How does an antibody grip a surface where opposite charges sit close together, among small polar groups, exposed backbone and hydrophobic side chains? That is the problem posed by this site on a thioesterase domain-containing protein from Mycobacterium.

Target sequence: MNTALPPQLSALNARFETGSRLDKFLKVSFSPGPERFTAFMALSGGSVAEMLDQTATHCGTLVTGKGLPTLTMTVNYLRAGTGSSFIATTRMLSLTRTSALLRAELADEQGRAIASASVAANLRDITRYL

Starting antibody Fv: VH: QVQLQESGPGLVKPSETLSLTCTVSGFDVEKHAWHWVRQAPGKGLEWLGVIQFEILINYNTPFTSRLTISVDTSKNQFSLKLSSVTAADTAVYYCARNDGRTLPHWGQGTLVTVSS VL: EIVLTQSPDFQSVTPKEKVTITCRASQSVGTNLHWYQQKPDQSPKLLIKHASTLVSGIPSRFSGSGSGTDFTLTINSLEAEDAATYYCQQSYTSRETFGQGTKLEIK

Predicted structure:
């Protein structure tokens, strides 16, 4: 039985690398298509933010089984995202009955930091994802 | 430190199901992505599929109707079942661990012969 | 499906010479192209990841280059132990593929 990735992750050619429900983390690699890069051959800022947000959201879903609509996200851009493969790592910092706080970081395949985000989200019942 | 070991019957009759298990040490099977790859005698490597976190599964297109990959967390194992086998399924079967979209860790391989 | 076509299929080579193996993808894979070495009766061994990154413990005579559709594995000064079959692999799409292999033999 094949399990399809959610459309947002599939559009970024995502792959779940490592993760743990108990340890509350998720690592995802992305291989975005050329439409995600600027004329200067770097990831657009919006694509960077999307990778961070999607990884945080799916980390929360892995841990809680719920949807995590984003309330706020603060992104610090540290380095141009060059190359063709990127790794996002997310940890859940806080979980209440109705909300979660997560930290996500994006790096290139050499481990160089591209951006980080702090993500605050609500918890909502959503049965669409595993 | 990291070891993957394939096990299962070396001989399977045509039309039956080929069943293999990969026993993993050094990593928790439910926290990673795991691949099966095979190699017919004298032929190249053929990717069969991957299971990620015991729930996300992708199979190579020719095998989508015959192949099942699963995880047993209590034994720290993942498994392959290939139904309705023919002589064309005779191969060495490898399990492998995904790391950064590459395969740096492989089992030693196990030969499965499909023969009457 | 992304088809990877290697060239040559087979090459008989002299020690100390430079060897070049190519891999062409049927569509762009960016740098999601990796190289493996397989000696007889052994499992494949990862040599080069992400087109050009040498894996720790692999001799520096191995190098890789390319992006998009055209990739090259180079062995700068061939040693006898390098006699093996070499495979490229793409991991850009969720259904990964291997090239058909290039067998190197020592003269």
């Amino acid at each position: 039985m094949n399990t399809a990735l959610p459309p947002q992750l599939s559009a970024l050619n995502a792959r779940f690398e490592t993760g743990s429900r108990l340890d509350k983390f998720l690592k995802v690699s992305f291989s975005p298509g050329p439409e995600r890069f600027t004329a200067f051959m770097a990831l657009s800022g919006g694509s960077v933010a999307e990778m961070l947000d999607q990884t945080a959201t799916h980390c929360g879903t892995l841990v809680t089984g719920k949807g995590l609509p984003t309330l706020t996200m603060t992104v610090n851009y540290l380095r141009a995202g060059t190359g063709s493969s990127f790794i996002a790592t997310t940890r859940m910092l806080s979980l209440t009955r109705t909300s979660a706080l997560l930290r996500a970081e994006l790096a290139d395949e050499q481990g160089r930091a591209i951006a980080s985000a702090s993500v605050a989200a609500n918890l909502r019942d959503i049965t669409r994802y595993l | 430190q990291v070891q993957l070991q394939e096990s299962g019957p070396g001989l399977v009759k045509p039309s039956e199901t080929l069943s293999l298990t990969c026993t993993v040490s050094g990593f928790d099977v439910e926290k990673h992505a795991w691949h099966w790859v095979r190699q017919a005698p004298g032929k190249g490597l053929e990717w069969l599929g991957v299971i990620q976190f015991e729930i996300l599964i992708n199979y190579n297109t020719p095998f989508t109707s015959r192949l099942t990959i699963s995880v047993d967390t209590s034994k720290n194992q993942f498994s392959l079942k290939l139904s309705s086998v023919t002589a064309a399924d005779t191969a060495v079967y490898y399990c492998a661990r995904n790391d950064g979209r590459t395969l740096p860790h492989w089992g030693q391989g196990t030969l499965v012969t499909v023969s009457s | 499906e992304i088809v990877l076509t290697q060239s040559p299929d087979f090459q008989s080579v002299t020690p100390k010479e430079k060897v070049t193996i190519t891999c062409r993808a049927s569509q762009s894979v960016g740098t999601n192209l990796h190289w493996y070495q397989q000696k007889p009766d052994q499992s494949p061994k990862l040599l080069i990841k992400h087109a050009s990154t040498l894996v720790s413990g692999i001799p520096s005579r191995f190098s890789g280059s390319g992006s998009g559709t055209d990739f090259t594995l180079t062995i700068n000064s061939l040693e006898a132990e390098d006699a093996a079959t070499y495979y490229c692999q793409q991991s850009y799409t969720s259904r990964e593929t291997f090239g058909q292999g290039t067998k190197l033999e020592i003269k």

Binder residues are marked HC (heavy chain) or LC (light chain), and unmarked residues are the target's. Numbering runs sequentially along each chain. All structures and binding effects are computed, not measured, and may be mistaken. Each trial is compared with the reference, the best design so far.

Problem: Does HC Lys31Thr damage the interface?

Solution: No, binding is predicted to hold, and the reference stays. This CDR-H1 residue makes a backbone-to-backbone hydrogen bond with Gly19 and rests against Gly19 and Ser20. Threonine keeps these contacts, which suggests they do not need lysine.

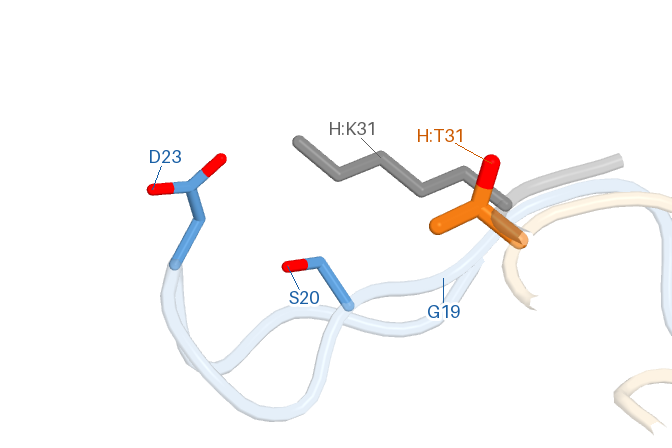
HC Lys31Thr is shown near Gly19, Ser20 and Asp23, with the old side chain gray, the new one orange and target residues blue. Only one of the repeated predictions is pictured each time, with dashes for its possible hydrogen bonds; the text counts only contacts that most of the models share.

Problem: After HC Arg101Trp, does binding go down?

Solution: Yes, predicted binding falls sharply. The CDR-H3 arginine lies against Arg15 and hydrogen-bonds to Ser29, Ser31 and the Asn13 backbone. With tryptophan, the complex cannot be modelled reliably. A rigid aromatic ring probably fits poorly where a flexible chain reaches several polar partners.

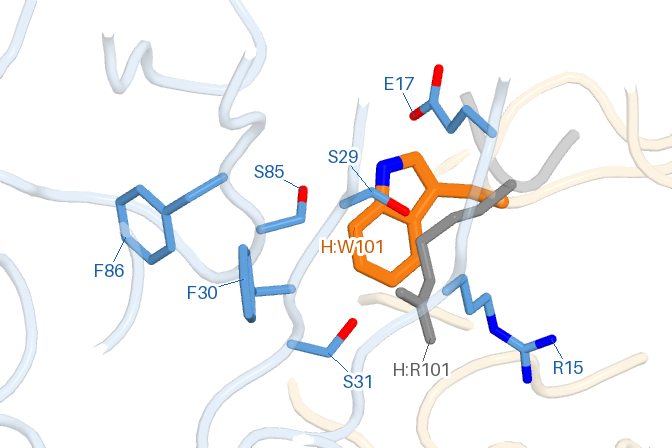
HC Arg101Trp is shown with Arg15, Glu17, Ser29 and Ser31.

Problem: If LC His50Glu is introduced, does binding drop?

Solution: Yes, it is predicted to drop steeply. The CDR-L2 histidine touches and hydrogen-bonds to Glu109, whereas the variant has no dependable bound structure. Losing histidine's particular fit may be responsible, perhaps compounded by repulsion between carboxylates.

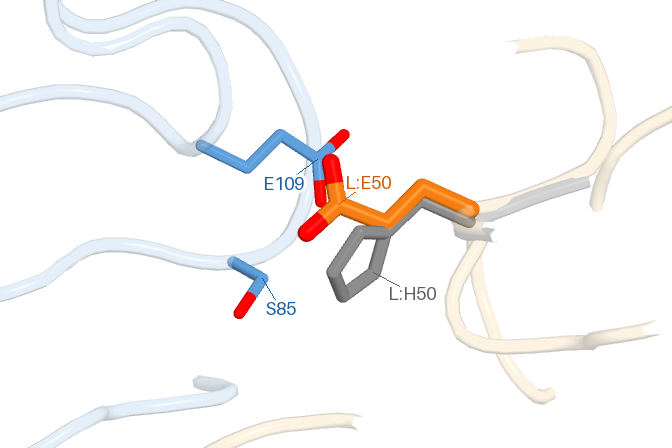
LC His50Glu is overlaid on the earlier pose, beside Ser85 and Glu109.

Problem: Is binding impaired by LC Gly30His + LC His50Lys?

Solution: Yes, severely, according to the prediction. LC Gly30 originally just grazes Ser84, and neither new residue can be placed with confidence. Lysine might seem a natural partner for Glu109, but opposite charge is not enough in this pair. Either substitution could be at fault.

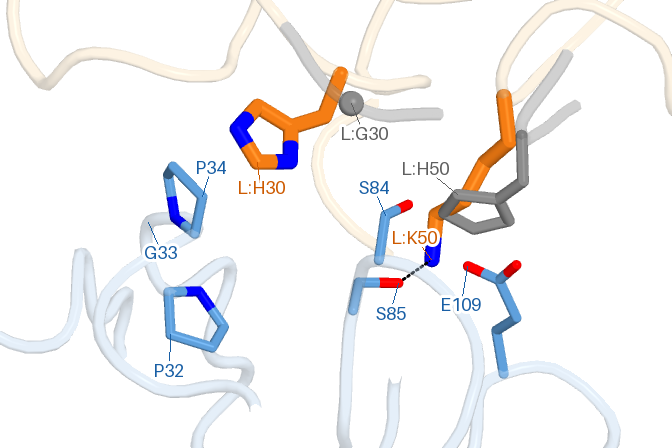
LC Gly30His + LC His50Lys is shown with Pro32, Ser84 and Glu109.

Problem: What does HC Ala33Trp do to the interaction?

Solution: It greatly loosens the predicted interaction. This CDR-H1 alanine sits just within reach of Phe16 and Glu17. Tryptophan yields no trustworthy binding arrangement, plausibly because there is no room for it against that strand.

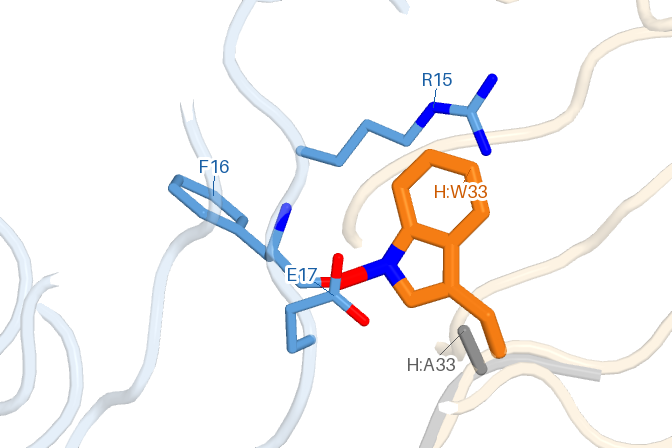
HC Ala33Trp is shown with Arg15, Phe16 and Glu17.

Problem: Does HC Ile57Gln damage the interface?

Solution: No, computed binding holds, and the reference is unchanged. In CDR-H2, a backbone hydrogen bond with Thr3 gives way to glancing contact with Asn2, Thr3 and Ala4. HC Gln52 meanwhile settles against Phe16, which may compensate.

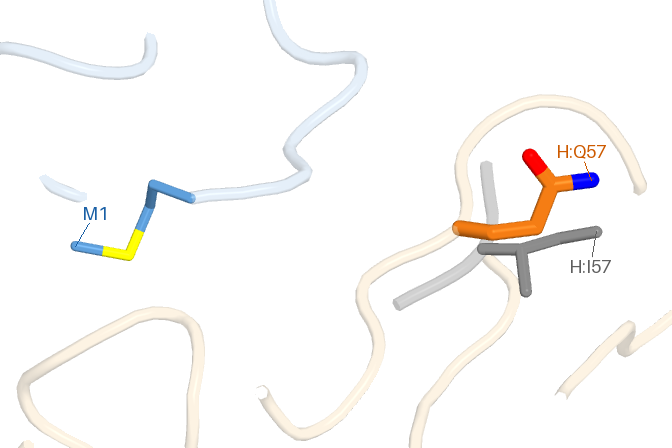
HC Ile57Gln is shown with Met1.

Problem: After LC Thr31Leu, does binding go down?

Solution: Yes, it is expected to go down. In CDR-L1, leucine keeps the backbone hydrogen bond to Ser84 but replaces threonine's side-chain bond with simple packing. A larger, greasier group may be ill suited to this polar loop.

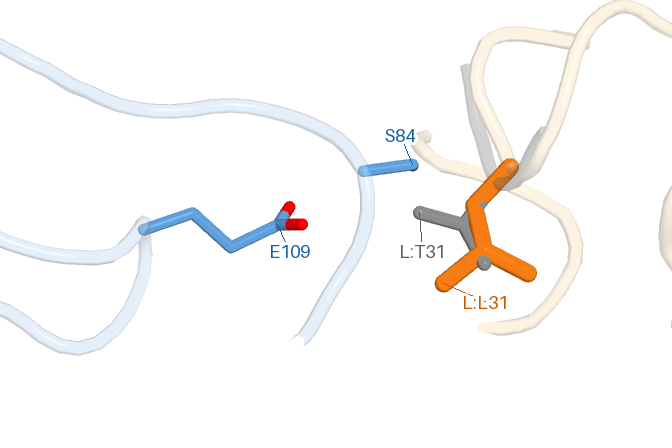
LC Thr31Leu is shown with Ser84 and Glu109.

Problem: If HC Asn98Asp is introduced, does binding drop?

Solution: Yes, modelled binding drops a long way. The CDR-H3 asparagine hydrogen-bonds to Glu17, while the variant's placement is uncertain. Aspartate has nearly the same shape, so the likely cause is exchanging a hydrogen-bond donor for a negative charge beside glutamate.

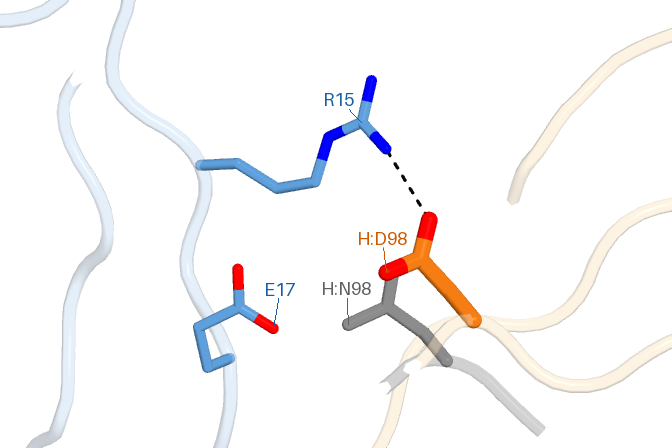
HC Asn98Asp is shown with Arg15 and Glu17.

Problem: Is binding impaired by HC Ile57Lys?

Solution: Not at all; predicted binding is enhanced, and this becomes the reference. Lysine retains the backbone pairing with Thr3 and adds further hydrogen bonding there. New bonds involving backbone also link HC Arg101 to Glu17 and LC Tyr92 to Asn13. No salt bridge appears, so the benefit may come from better overall seating.

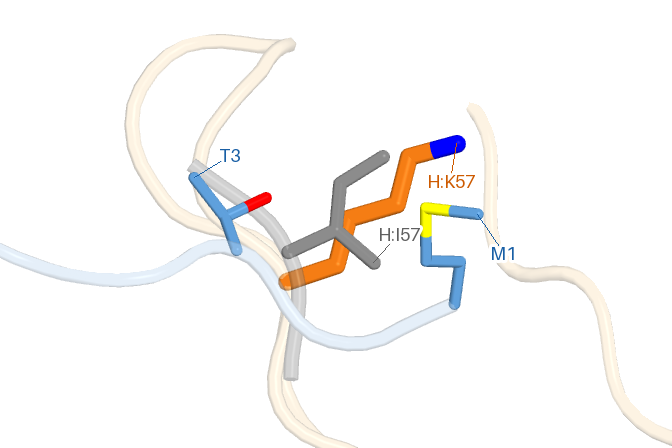
HC Ile57Lys is shown with Met1 and Thr3.

Problem: What does HC Gln52Leu + HC Gly100Ser do to the interaction?

Solution: It tightens the modelled interaction, and both substitutions are carried forward. Leucine gives up glutamine's hydrogen bond to the Phe16 backbone but extends its packing from Phe16 to Thr18 and Gly19. Serine keeps glycine's backbone bond to Glu17.

The binder also shifts: HC Phe53 leaves Phe16 for Arg21 and Leu62, HC Leu56 reaches Leu26, and CDR-H1 loses some packing. Leucine plausibly suits the nonpolar surface around Phe16, but neither substitution can be credited alone.

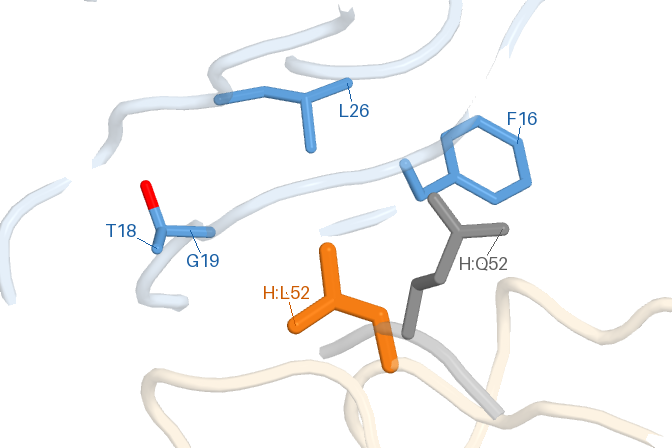
HC Gln52Leu is shown with Phe16, Thr18, Gly19 and Leu26, the old binder overlaid on the new pose.

Problem: Does HC Arg101Tyr damage the interface?

Solution: Yes, binding is predicted to suffer badly. Tyrosine still lies against Arg15 and bonds to the backbone of Asn13 and Ser29, even adding Phe30 and Ser31. However, the bonds to Glu17 and the Ser29 side chain disappear. As with tryptophan, a neutral ring seems a poor replacement for arginine.

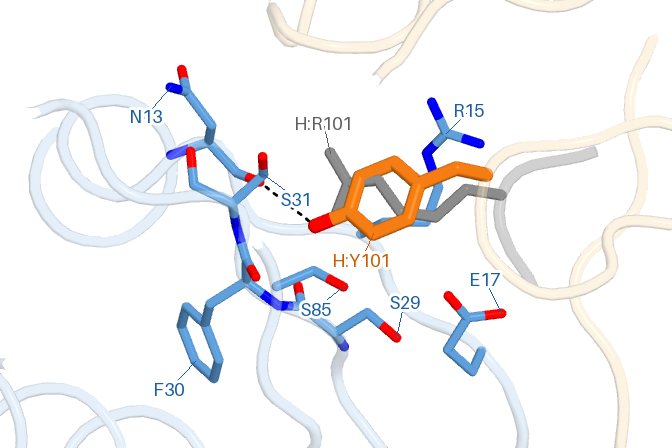
HC Arg101Tyr is shown with Asn13, Arg15, Glu17 and Ser29.

Problem: After LC Thr31Ser, does binding go down?

Solution: No, it stays level in the prediction, and the reference keeps threonine. Serine loses the hydrogen bond to Ser84 and only brushes it. That bond thus seems dispensable, pointing to bulk or hydrophobicity as leucine's earlier problem.

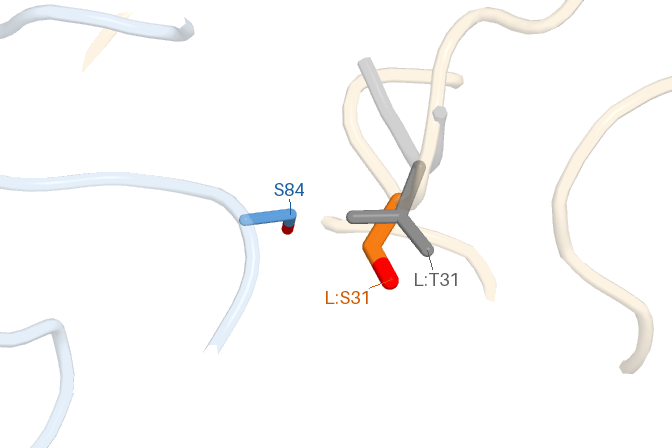
LC Thr31Ser is shown with Ser84.

Problem: If HC Asp28Ser + HC Ile55Gln is introduced, does binding drop?

Solution: Yes, computed binding drops heavily. HC position 28 has no stable target contact either way, and HC position 55 only skims the surface around Arg21 and Thr61. Elsewhere, HC Leu56 loses Leu26, LC Ser94 loses Leu5, and HC Arg101 loses its bond to Glu17. The harm may be indirect and cannot be assigned to one substitution.

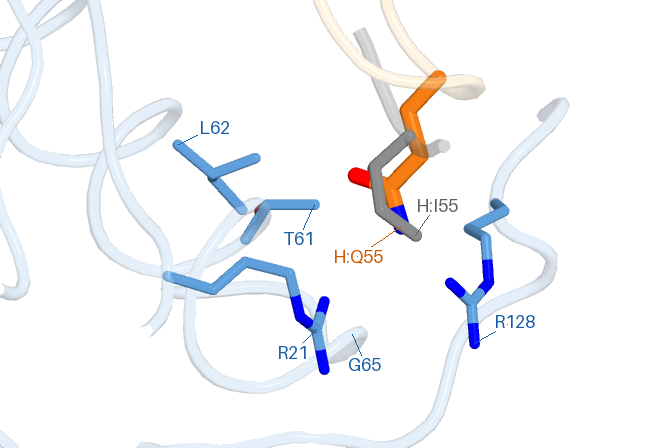
HC Ile55Gln is shown with Arg21, Thr61, Leu62 and Gly65.

Problem: Is binding impaired by HC Tyr59His + LC Asn32Val?

Solution: Yes, it is predicted to be greatly impaired. Histidine preserves tyrosine's backbone bond and packing with Thr3, whereas valine cannot make asparagine's hydrogen bond to Ser31. Despite new bonds elsewhere, CDR-L3 also loses packing against Asn13 and Leu5. Valine is the more obvious suspect, but its effect is not isolated.

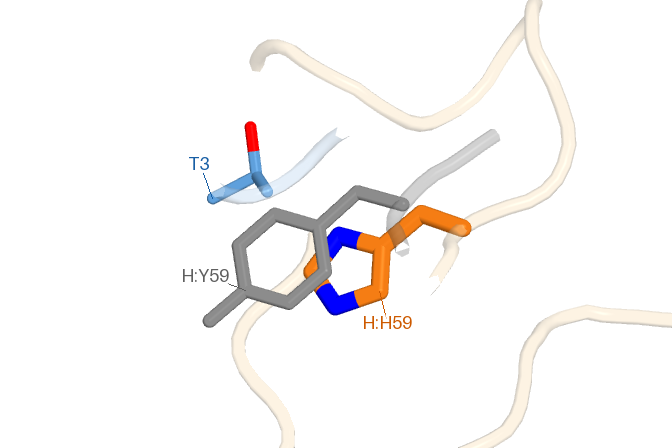
HC Tyr59His is shown with Thr3.

Problem: What does HC Ile55Lys do to the interaction?

Solution: It loosens the predicted interaction drastically. Isoleucine lightly contacts Arg21, Thr61 and Gly65, while lysine finds no lasting partner. HC Phe53 moves from Arg21 to Gly19, and packing against Leu26 and Leu5 is lost, as in the glutamine-containing variant. A nonpolar residue here may help position CDR-H2.

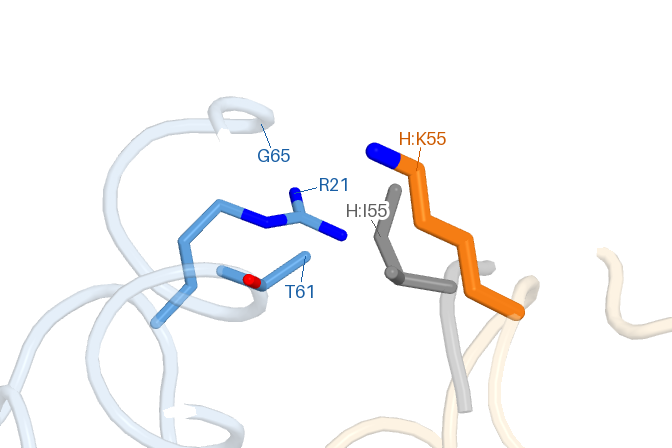
HC Ile55Lys is shown with Arg21, Thr61 and Gly65.

Problem: Does HC Phe53Gly damage the interface?

Solution: No, it is expected to benefit binding, and the variant becomes the reference. The ring's packing against Arg21 and Leu62 dwindles to faint contact with Leu62. However, HC Glu30 takes over packing against Ser20 from HC Lys31 and hydrogen-bonds to Ser20 and the Arg21 backbone. Removing bulk may let CDR-H1 meet this loop more favorably.

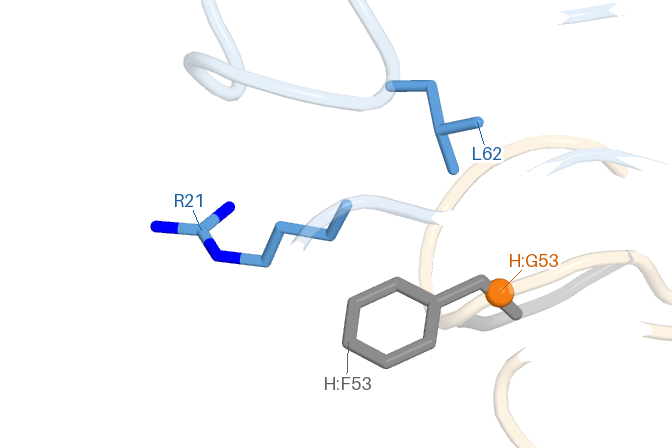
HC Phe53Gly is shown with Arg21 and Leu62.

Problem: After LC Tyr92His, does binding go down?

Solution: No, predicted binding stays level, and the reference stands. In CDR-L3, histidine keeps the hydrogen bond to Asn13 and the contact with Ser31. It gains a bond to Ser31 but loses packing against Asn13. These changes and others elsewhere apparently balance.

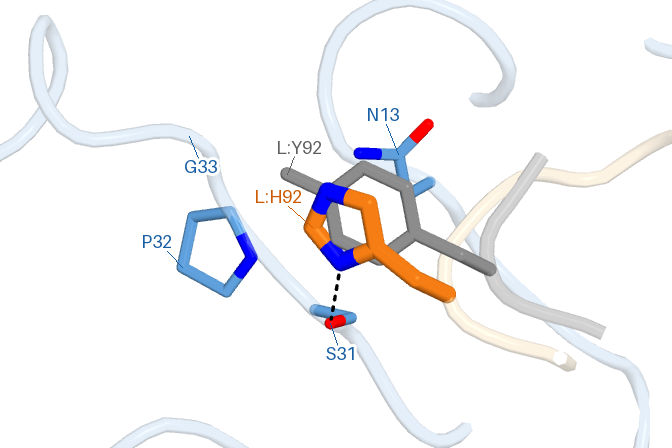
LC Tyr92His is shown with Asn13, Ser31, Pro32 and Gly33.

The best design overall carries HC Gln52Leu + HC Phe53Gly + HC Ile57Lys + HC Gly100Ser and is predicted to bind far better than the start.

Final sequence: VH: QVQLQESGPGLVKPSETLSLTCTVSGFDVEKHAWHWVRQAPGKGLEWLGVILGEILKNYNTPFTSRLTISVDTSKNQFSLKLSSVTAADTAVYYCARNDSRTLPHWGQGTLVTVSS VL: EIVLTQSPDFQSVTPKEKVTITCRASQSVGTNLHWYQQKPDQSPKLLIKHASTLVSGIPSRFSGSGSGTDFTLTINSLEAEDAATYYCQQSYTSRETFGQGTKLEIK

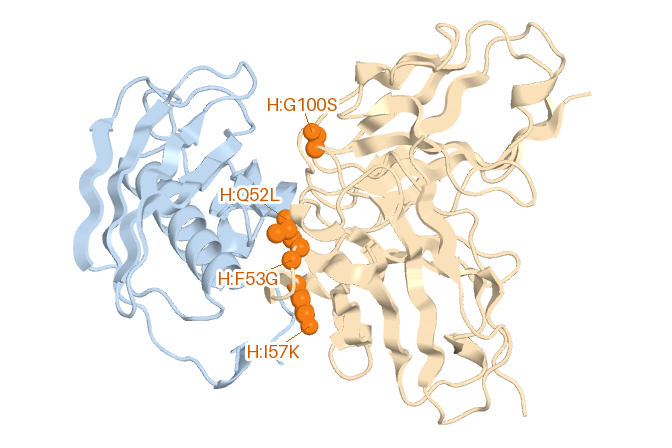
The final complex is shown with the target pale blue, the binder pale orange and side chains that differ from the start as orange spheres.

The predictions favor a polar center, with HC Arg101 reaching Asn13, Glu17 and Ser29, and a neutral amide at HC Asn98 bonding to Arg15 and Glu17. HC His35 and LC Glu96 also engage Arg15, though neither is varied. Alongside, nonpolar HC Leu52 and HC Leu56 cover Phe16, and glycine at HC position 53 appears to let HC Glu30 reach the Ser20 loop. Backbone bonds from HC Lys31 and HC Tyr59 hold Gly19 and Thr3, and lysine is preferred at HC position 57.

They also favor keeping HC Ala33 small, HC Ile55 nonpolar, and LC Asn32 and LC His50 intact. LC position 31 accepts threonine or serine, and LC position 92 tyrosine or histidine. They disfavor aromatic rings at HC position 101, leucine beside Ser84, and acidic side chains facing Glu17 or Glu109.